Designing a minibinder against an M17 family peptidase N-terminal domain

A lone tyrosine sits at one end of the site, along a helix rich in alanine and leucine that lies beside an exposed strand. The target is an M17 family peptidase N-terminal domain-containing protein from Nitrobacteraceae. All structures and outcomes here are computed, not measured.

Target sequence: SQAARGTLVVFSDDALKLGKATTKALGAAAALVERAAAASKFKGKTGATLDILAPEGVKVDRLLVIGTGKAEEIKETDLLKFGGVLAGKIGSSADTVTVIAELPSAEMTAEQAASVASGMLLRAYKFDRYKTKKKDDEEKRGTVN

Starting binder, 67 residues: DRERERRRERRREEGYGYKATATLVEPGGAMVFVFTKRPVPAETPEELLEQLANLRKQFKELQKKKQ

The predicted pose of the binder on its target:
């Protein structure tokens, strides 16, 4: 296995708890999440984000933490939302995004992971399609498509 | 030159798709999914639906391997 490059995405509940595999993957950077959360007043609420640039202790350019709210209250529509939030935050600034499919209380099931991925891909598709509208200044010059 | 640069910036914002795959962080470890922006035009709805179906299948296969 190798360290993720670009942006690493993990999930935190509203007590700032991270999952076991997430904590292991972050290593020393796990402690950074608590300090950064206090500084930015991130409380792990559903859909909230904590964005840590150049985090010490893990070899990624960006660590993005998505709040789940209370772990026992996470719904499938929340998972879709987390995917959409992810898509909105990564915009054009990251080459690669790696998401650890683990919620604070347990690893995601396949259906849960699929919901997150679907939210991300659908939001990215929708965003790109709505930004493509008629362009008055678009030129018609022998372009092959 | 500034006009060309602005057009390139607009295209970057409007003209990308995503490639998504699933794997394990390590043998026996948690599932991860990796998203990579593609410098290609947006996918058709049919291609998007196919990618989603393939990802769902990949996640199910990985989940079975973890048992």
């Amino acid at each position: 296995s190798q360290a993720a490059r670009g942006t690493l995405v993990v999930f935190s509940d509203d007590a700032l708890k991270l999952g076991k595999a997430t904590t292991k993957a972050l290593g020393a950077a796990a402690a950074l999440v608590e300090r950064a959360a206090a500084a930015s007043k991130f409380k792990g609420k559903t859909g909230a984000t904590l964005d840590i640039l150049a985090p010490e202790g893990v070899k990624v350019d960006r660590l993005l933490v998505i709040g789940t709210g209370k772990a026992e209250e996470i719904k499938e529509t929340d998972l879709l939302k987390f995917g959409g939030v992810l898509a909105g935050k990564i915009g054009s600034s990251a080459d690669t995004v790696t998401v650890i499919a683990e919620l604070p209380s347990a690893e995601m099931t396949a259906e849960q992971a699929a919901s997150v991925a679907s939210g991300m891909l659908l939001r990215a598709y929708k965003f790109d399609r709505y930004k493509t509208k008629k362009k008055d200044d678009e030129e018609k010059r022998g372009t092959v498509n | 030159d500034r006009e060309r640069e602005r057009r390139r910036e607009r295209r970057r914002e409007e003209g990308y798709g995503y490639k998504a795959t699933a794997t394990l962080v390590e043998p026996g470890g948690a599932m991860v999914f990796v998203f990579t922006k593609r410098p290609v035009p947006a996918e058709t709805p049919e291609e998007l639906l196919e990618q989603l179906a393939n990802l769902r299948k990949q996640f199910k296969e990985l989940q079975k391997k973890k048992q």

The binder's second strand pairs with the target backbone at V97, V99 and A101, while its second helix follows the target from A110 to Y125. Each round mutates the template, meaning the best design so far.

Problem 1. Binder A20 rests against target L121, and binder F59 against target A110, A113 and A114. How would A20Y with F59V change engagement?

Solution. Predicted engagement weakens, so the template stays. Y20 reaches target M120, A124 and the G91 backbone, V59 keeps only A110, and the binder shifts. The tyrosine may be too bulky, or the valine too short.

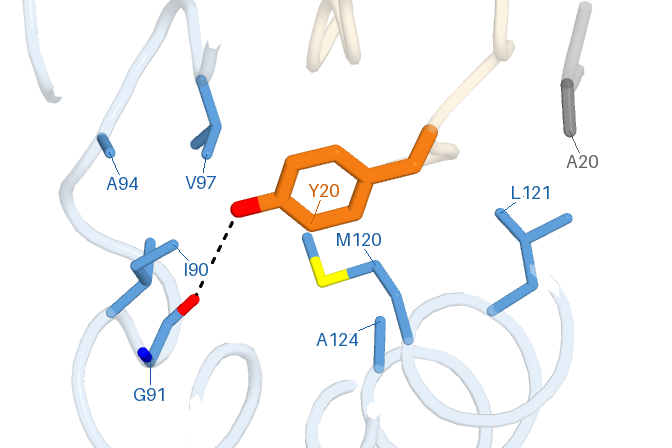
A20Y near target G91, M120, L121 and A124, with the old binder overlaid on the new pose, the old side chain gray, the new orange and the target blue. Only one of the repeated predictions is pictured each time, with dashes for its possible hydrogen bonds; a bond that most other predictions lack is treated as absent in the text.

Problem 2. Binder V34 grazes target T96 to T98, and binder Q51 grazes target L121. Do V34T and Q51M tend to improve or spoil binding?

Solution. They improve predicted binding, and both enter the template. T34 hydrogen-bonds to target T98, and M51 packs against target L121. Either match, polar or hydrophobic, could explain the gain.

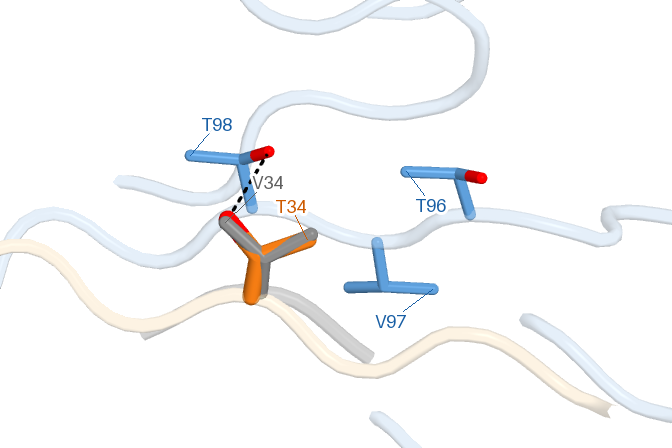
V34T beside target T96, V97 and T98.

Problem 3. Binder G15 has no lasting contact, and binder Y16 brushes target D128. Suppose someone swaps in G15Q and Y16E. Is that an upgrade?

Solution. No, a predicted downgrade, and neither is kept. Neither new residue settles on the target, and binder Y18 loses target L121. The contacts explain little, though the loop's shape may matter.

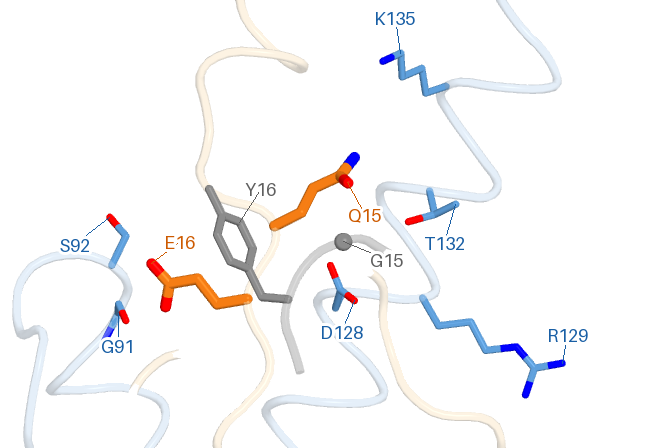
Y16E and G15Q with target D128, R129 and T132.

Problem 4. Binder K37 hydrogen-bonds to the target backbone at G91 and D95. Binder K60 touches target A110 and forms a salt bridge with E111. With K37F and K60E, would the binder hold on more firmly?

Solution. No, far less firmly in the prediction, so the template stands. F37 meets target I90 and V97 but loses the G91 bond, and binder positions 56 and 60 both lose their bridges to E111. Repulsion between the glutamates is plausible, though F37 may share the blame.

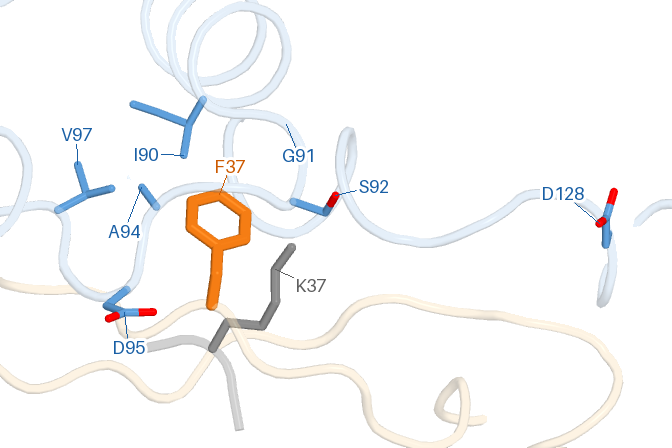
K37F among target I90, G91, D95 and V97.

Problem 5. Binder G15 has no steady partner, while binder E26 forms a salt bridge with target K24. Does G15Q with E26T improve binding, or is it a liability?

Solution. It is a predicted liability and is dropped. Neither new residue holds a contact. The lost bridge may matter, but G15Q also appears in round 3, hinting that the loop needs glycine's flexibility.

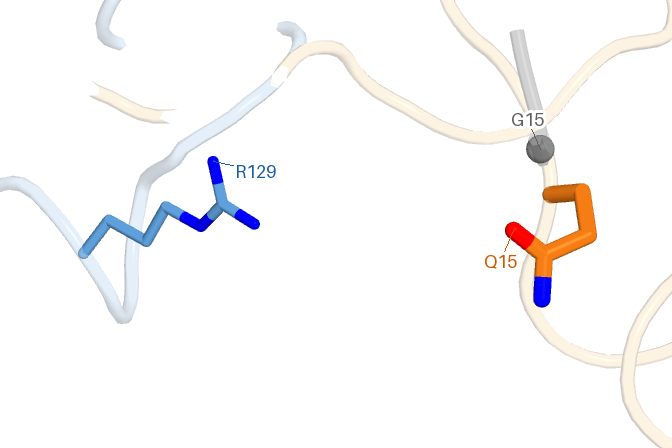
G15Q with target R129.

Problem 6. Binder E43 skims target Y125, and binder L52 lies against target S118 and L121. How would E43R with L52E change engagement?

Solution. Modelled engagement weakens greatly, and the template stays. R43 only brushes target Y125 and R129. E52 keeps S118 but loses L121, as does binder Y18. Placing a charge against this hydrophobic patch is the likely cost.

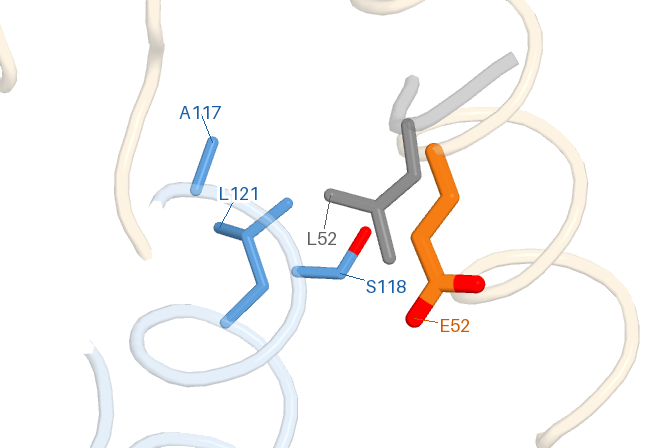
L52E facing target A117, S118 and L121.

Problem 7. Binder M31 pairs with the target backbone at A101, and binder K37 bonds to it at G91 and D95. Do M31N and K37R tend to improve or spoil binding?

Solution. They spoil predicted binding severely and are discarded. Strand pairing survives and R37 trades target G91 for S92, but binder Y18, E26 and A30 lose contacts. Polar asparagine may unsettle the strand, though arginine's effect cannot be separated here.

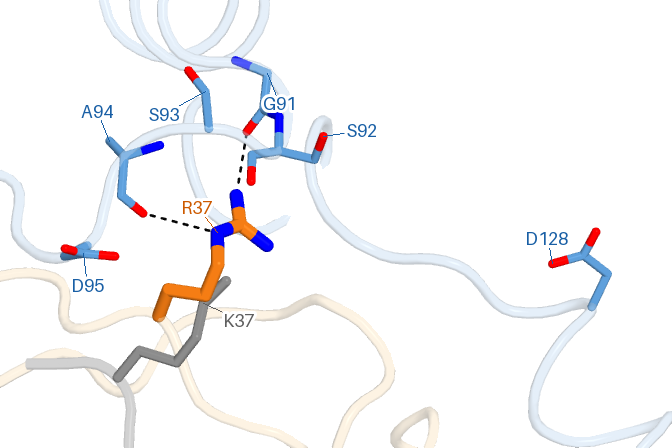
K37R near target G91, S92 and D95.

Problem 8. Binder Y18 contacts target L121 and A124, and binder F59 covers target A110, A113, A114 and A117. Suppose Y18W and F59L go in. Is that an upgrade?

Solution. Yes, a computed upgrade, and both join the template. W18 adds target M120, while L59 keeps all those alanines except A117. The broader ring probably covers the hydrophobic patch better, and leucine may fit the alanines comfortably.

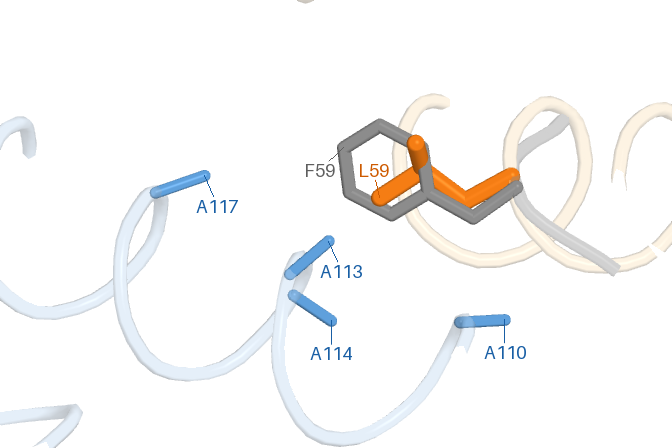
F59L over target A110, A113, A114 and A117.

Problem 9. Binder F33 nestles among target V99, A101, A113, V116 and A117, and binder K60 meets target A110 and E111. With F33M and K60R, would the binder hold on more firmly?

Solution. Yes, the predicted hold is firmer, and both carry forward. M33 keeps those contacts except A101, R60 preserves the E111 bridge, and binder F35 gains target V99. Flexible methionine may let the strand settle, although arginine could also contribute.

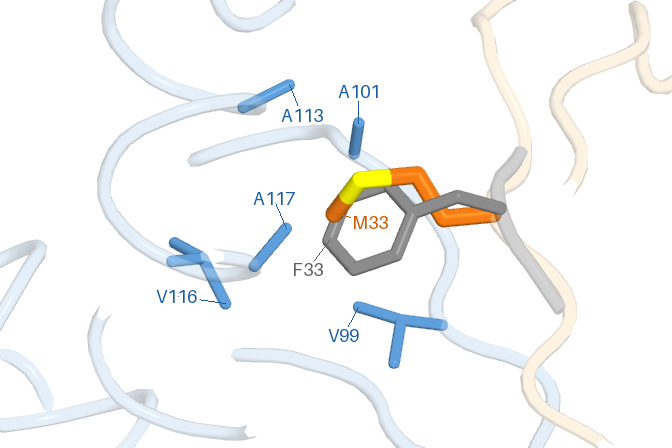
F33M among target V99, A113, V116 and A117.

Problem 10. Binder M31 pairs with target A101, and binder Q58 has no regular contact. Does M31L with Q58R improve binding, or is it a liability?

Solution. Neither: it is predicted to be neutral, so the template stays. R58 finds no partner, and L31 keeps the pairing, presumably because that bond uses only backbone atoms.

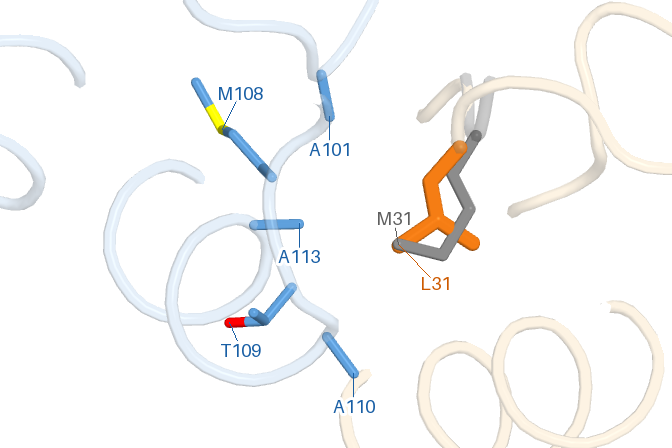
M31L near target A101, M108 and A113.

Problem 11. Binder V25 makes no lasting contact, and binder T36 grazes target D95 and T96. How would V25L with T36K change engagement?

Solution. Predicted engagement is about unchanged, and neither is kept. L25 reaches target A21 and A25, and K36 skims T96. Binder K37 exchanges target D95 for S93, so gains and losses may cancel.

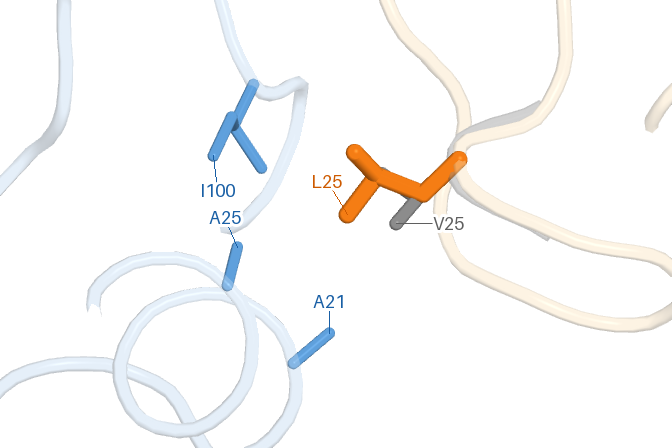
V25L beside target A21, A25 and I100.

Problem 12. Binder A30 touches target E107, and binder K37 engages target G91, S92, A94 and D95. Do A30V and K37R tend to improve or spoil binding?

Solution. They seem to do neither in the prediction, and the template stands. V30 adds target A21 and I100, while R37 bridges to target D128 but releases S92 and D95. Arginine appears tolerable, which casts suspicion on M31N in round 7.

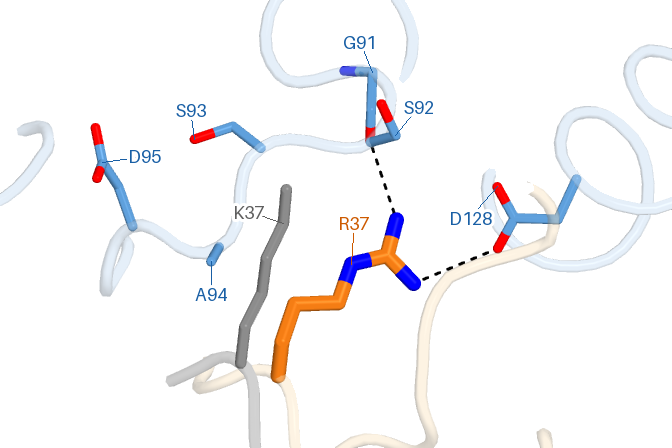
K37R with target G91, A94 and D128.

Problem 13. Binder T34 now only skims target T96 to T98, while binder R56 bridges to target E111 and touches A114. Suppose someone swaps in T34S and R56L. Is that an upgrade?

Solution. No, the prediction is more of a wash, and neither is adopted. S34 stays in light contact, and L56 rests on target A110 and A114. Hydrophobic packing may offset the lost bridge.

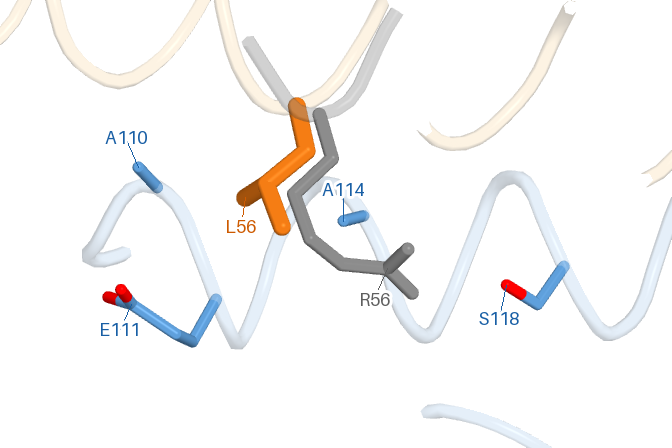
R56L near target A110, E111 and A114.

Problem 14. Binder R8 has no steady partner, and binder M31 pairs with target A101. With R8P and M31L, would the binder hold on more firmly?

Solution. No, it is expected to hold about as firmly, so the template stays. L31 again keeps the pairing. Proline can break a helix, but P8 probably matters little because it lies outside the interface.

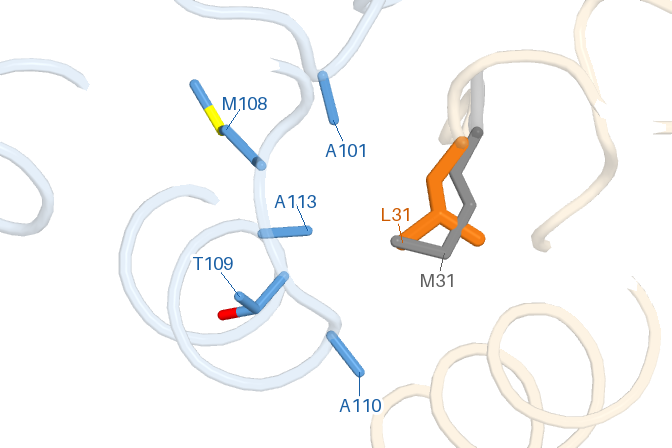
M31L with target A101, M108 and T109.

Problem 15. Binder R11 lacks a stable contact, and binder P45 leans on target Y125. Does R11S with P45Y improve binding, or is it a liability?

Solution. It is computed to be neutral and is not kept. S11 remains unengaged and Y45 adds target L122, while binder K37 loses some contact with the target loop. Extra bulk at this edge seems to offer little.

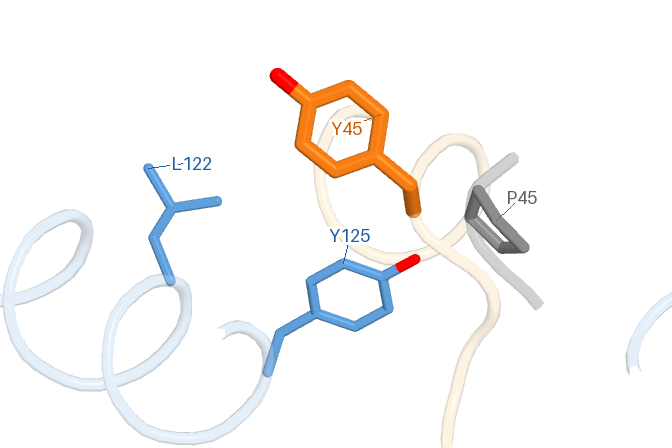
P45Y beside target L122 and Y125.

Problem 16. Binder L52 contacts target A117, S118 and L121, and binder R60 touches target A110 and bridges to E111. How would L52I with R60V change engagement?

Solution. Modelled engagement stays about the same, and the template is retained. I52 meets target S118 and L122, and V60 merely brushes A110. Position 52 stays hydrophobic and binder R56 still pairs with E111, which may explain the tolerance.

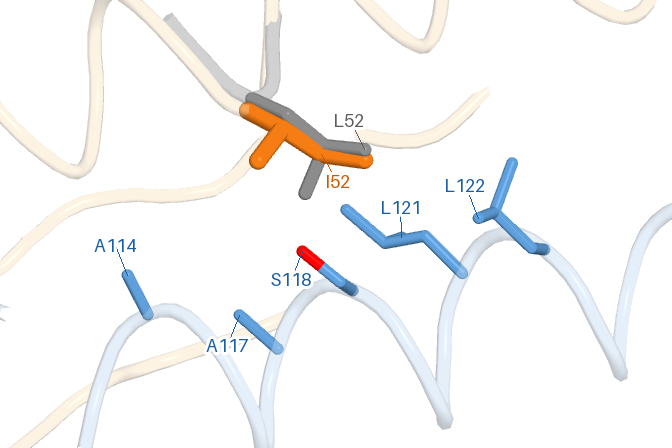
L52I facing target S118, L121 and L122.

The best design is the template from round 9, carrying Y18W, F33M, V34T, Q51M, F59L and K60R. It is predicted to bind far better than the start, with a confidently modelled interface.

Final sequence: DRERERRRERRREEGYGWKATATLVEPGGAMVMTFTKRPVPAETPEELLEMLANLRKQLRELQKKKQ

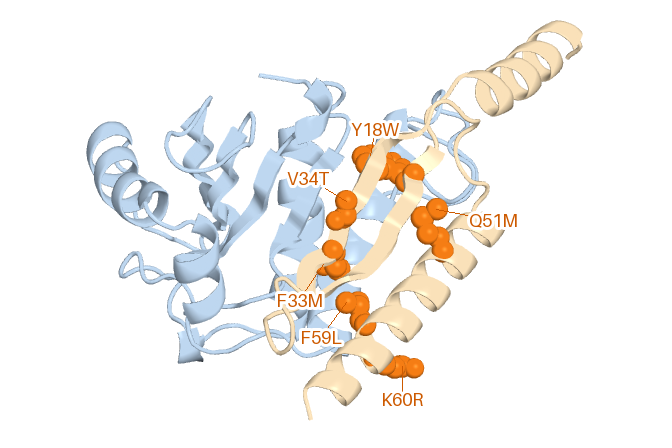
The final complex, with the target pale blue, the binder pale orange and the side chains that differ from the start as orange spheres.

The predictions favor a binder that pairs its backbone with the target strand through positions 31, 33, 35 and 37, and covers the neighboring helix with hydrophobic side chains. Binder W18, F35, L48, M51 and L52 surround target L121, binder M33 and L59 fit the alanine-rich stretch, and binder P45 and L48 meet target Y125. Polar contacts frame this core: binder K37 at the target's G91 loop, binder E26 opposite target K24, and binder R56 and R60 opposite target E111, where either arginine appears replaceable while the other remains.

Because the mutations come in pairs, individual preferences are inferences. Within that limit, the predictions favor a binder with glycine at 15, a small residue at 20, hydrophobic residues at 31 and 52, a long basic one at 37 and more reach than valine at 59. Above all, they favor keeping charge off the target's L121 patch and acidic side chains away from its E111.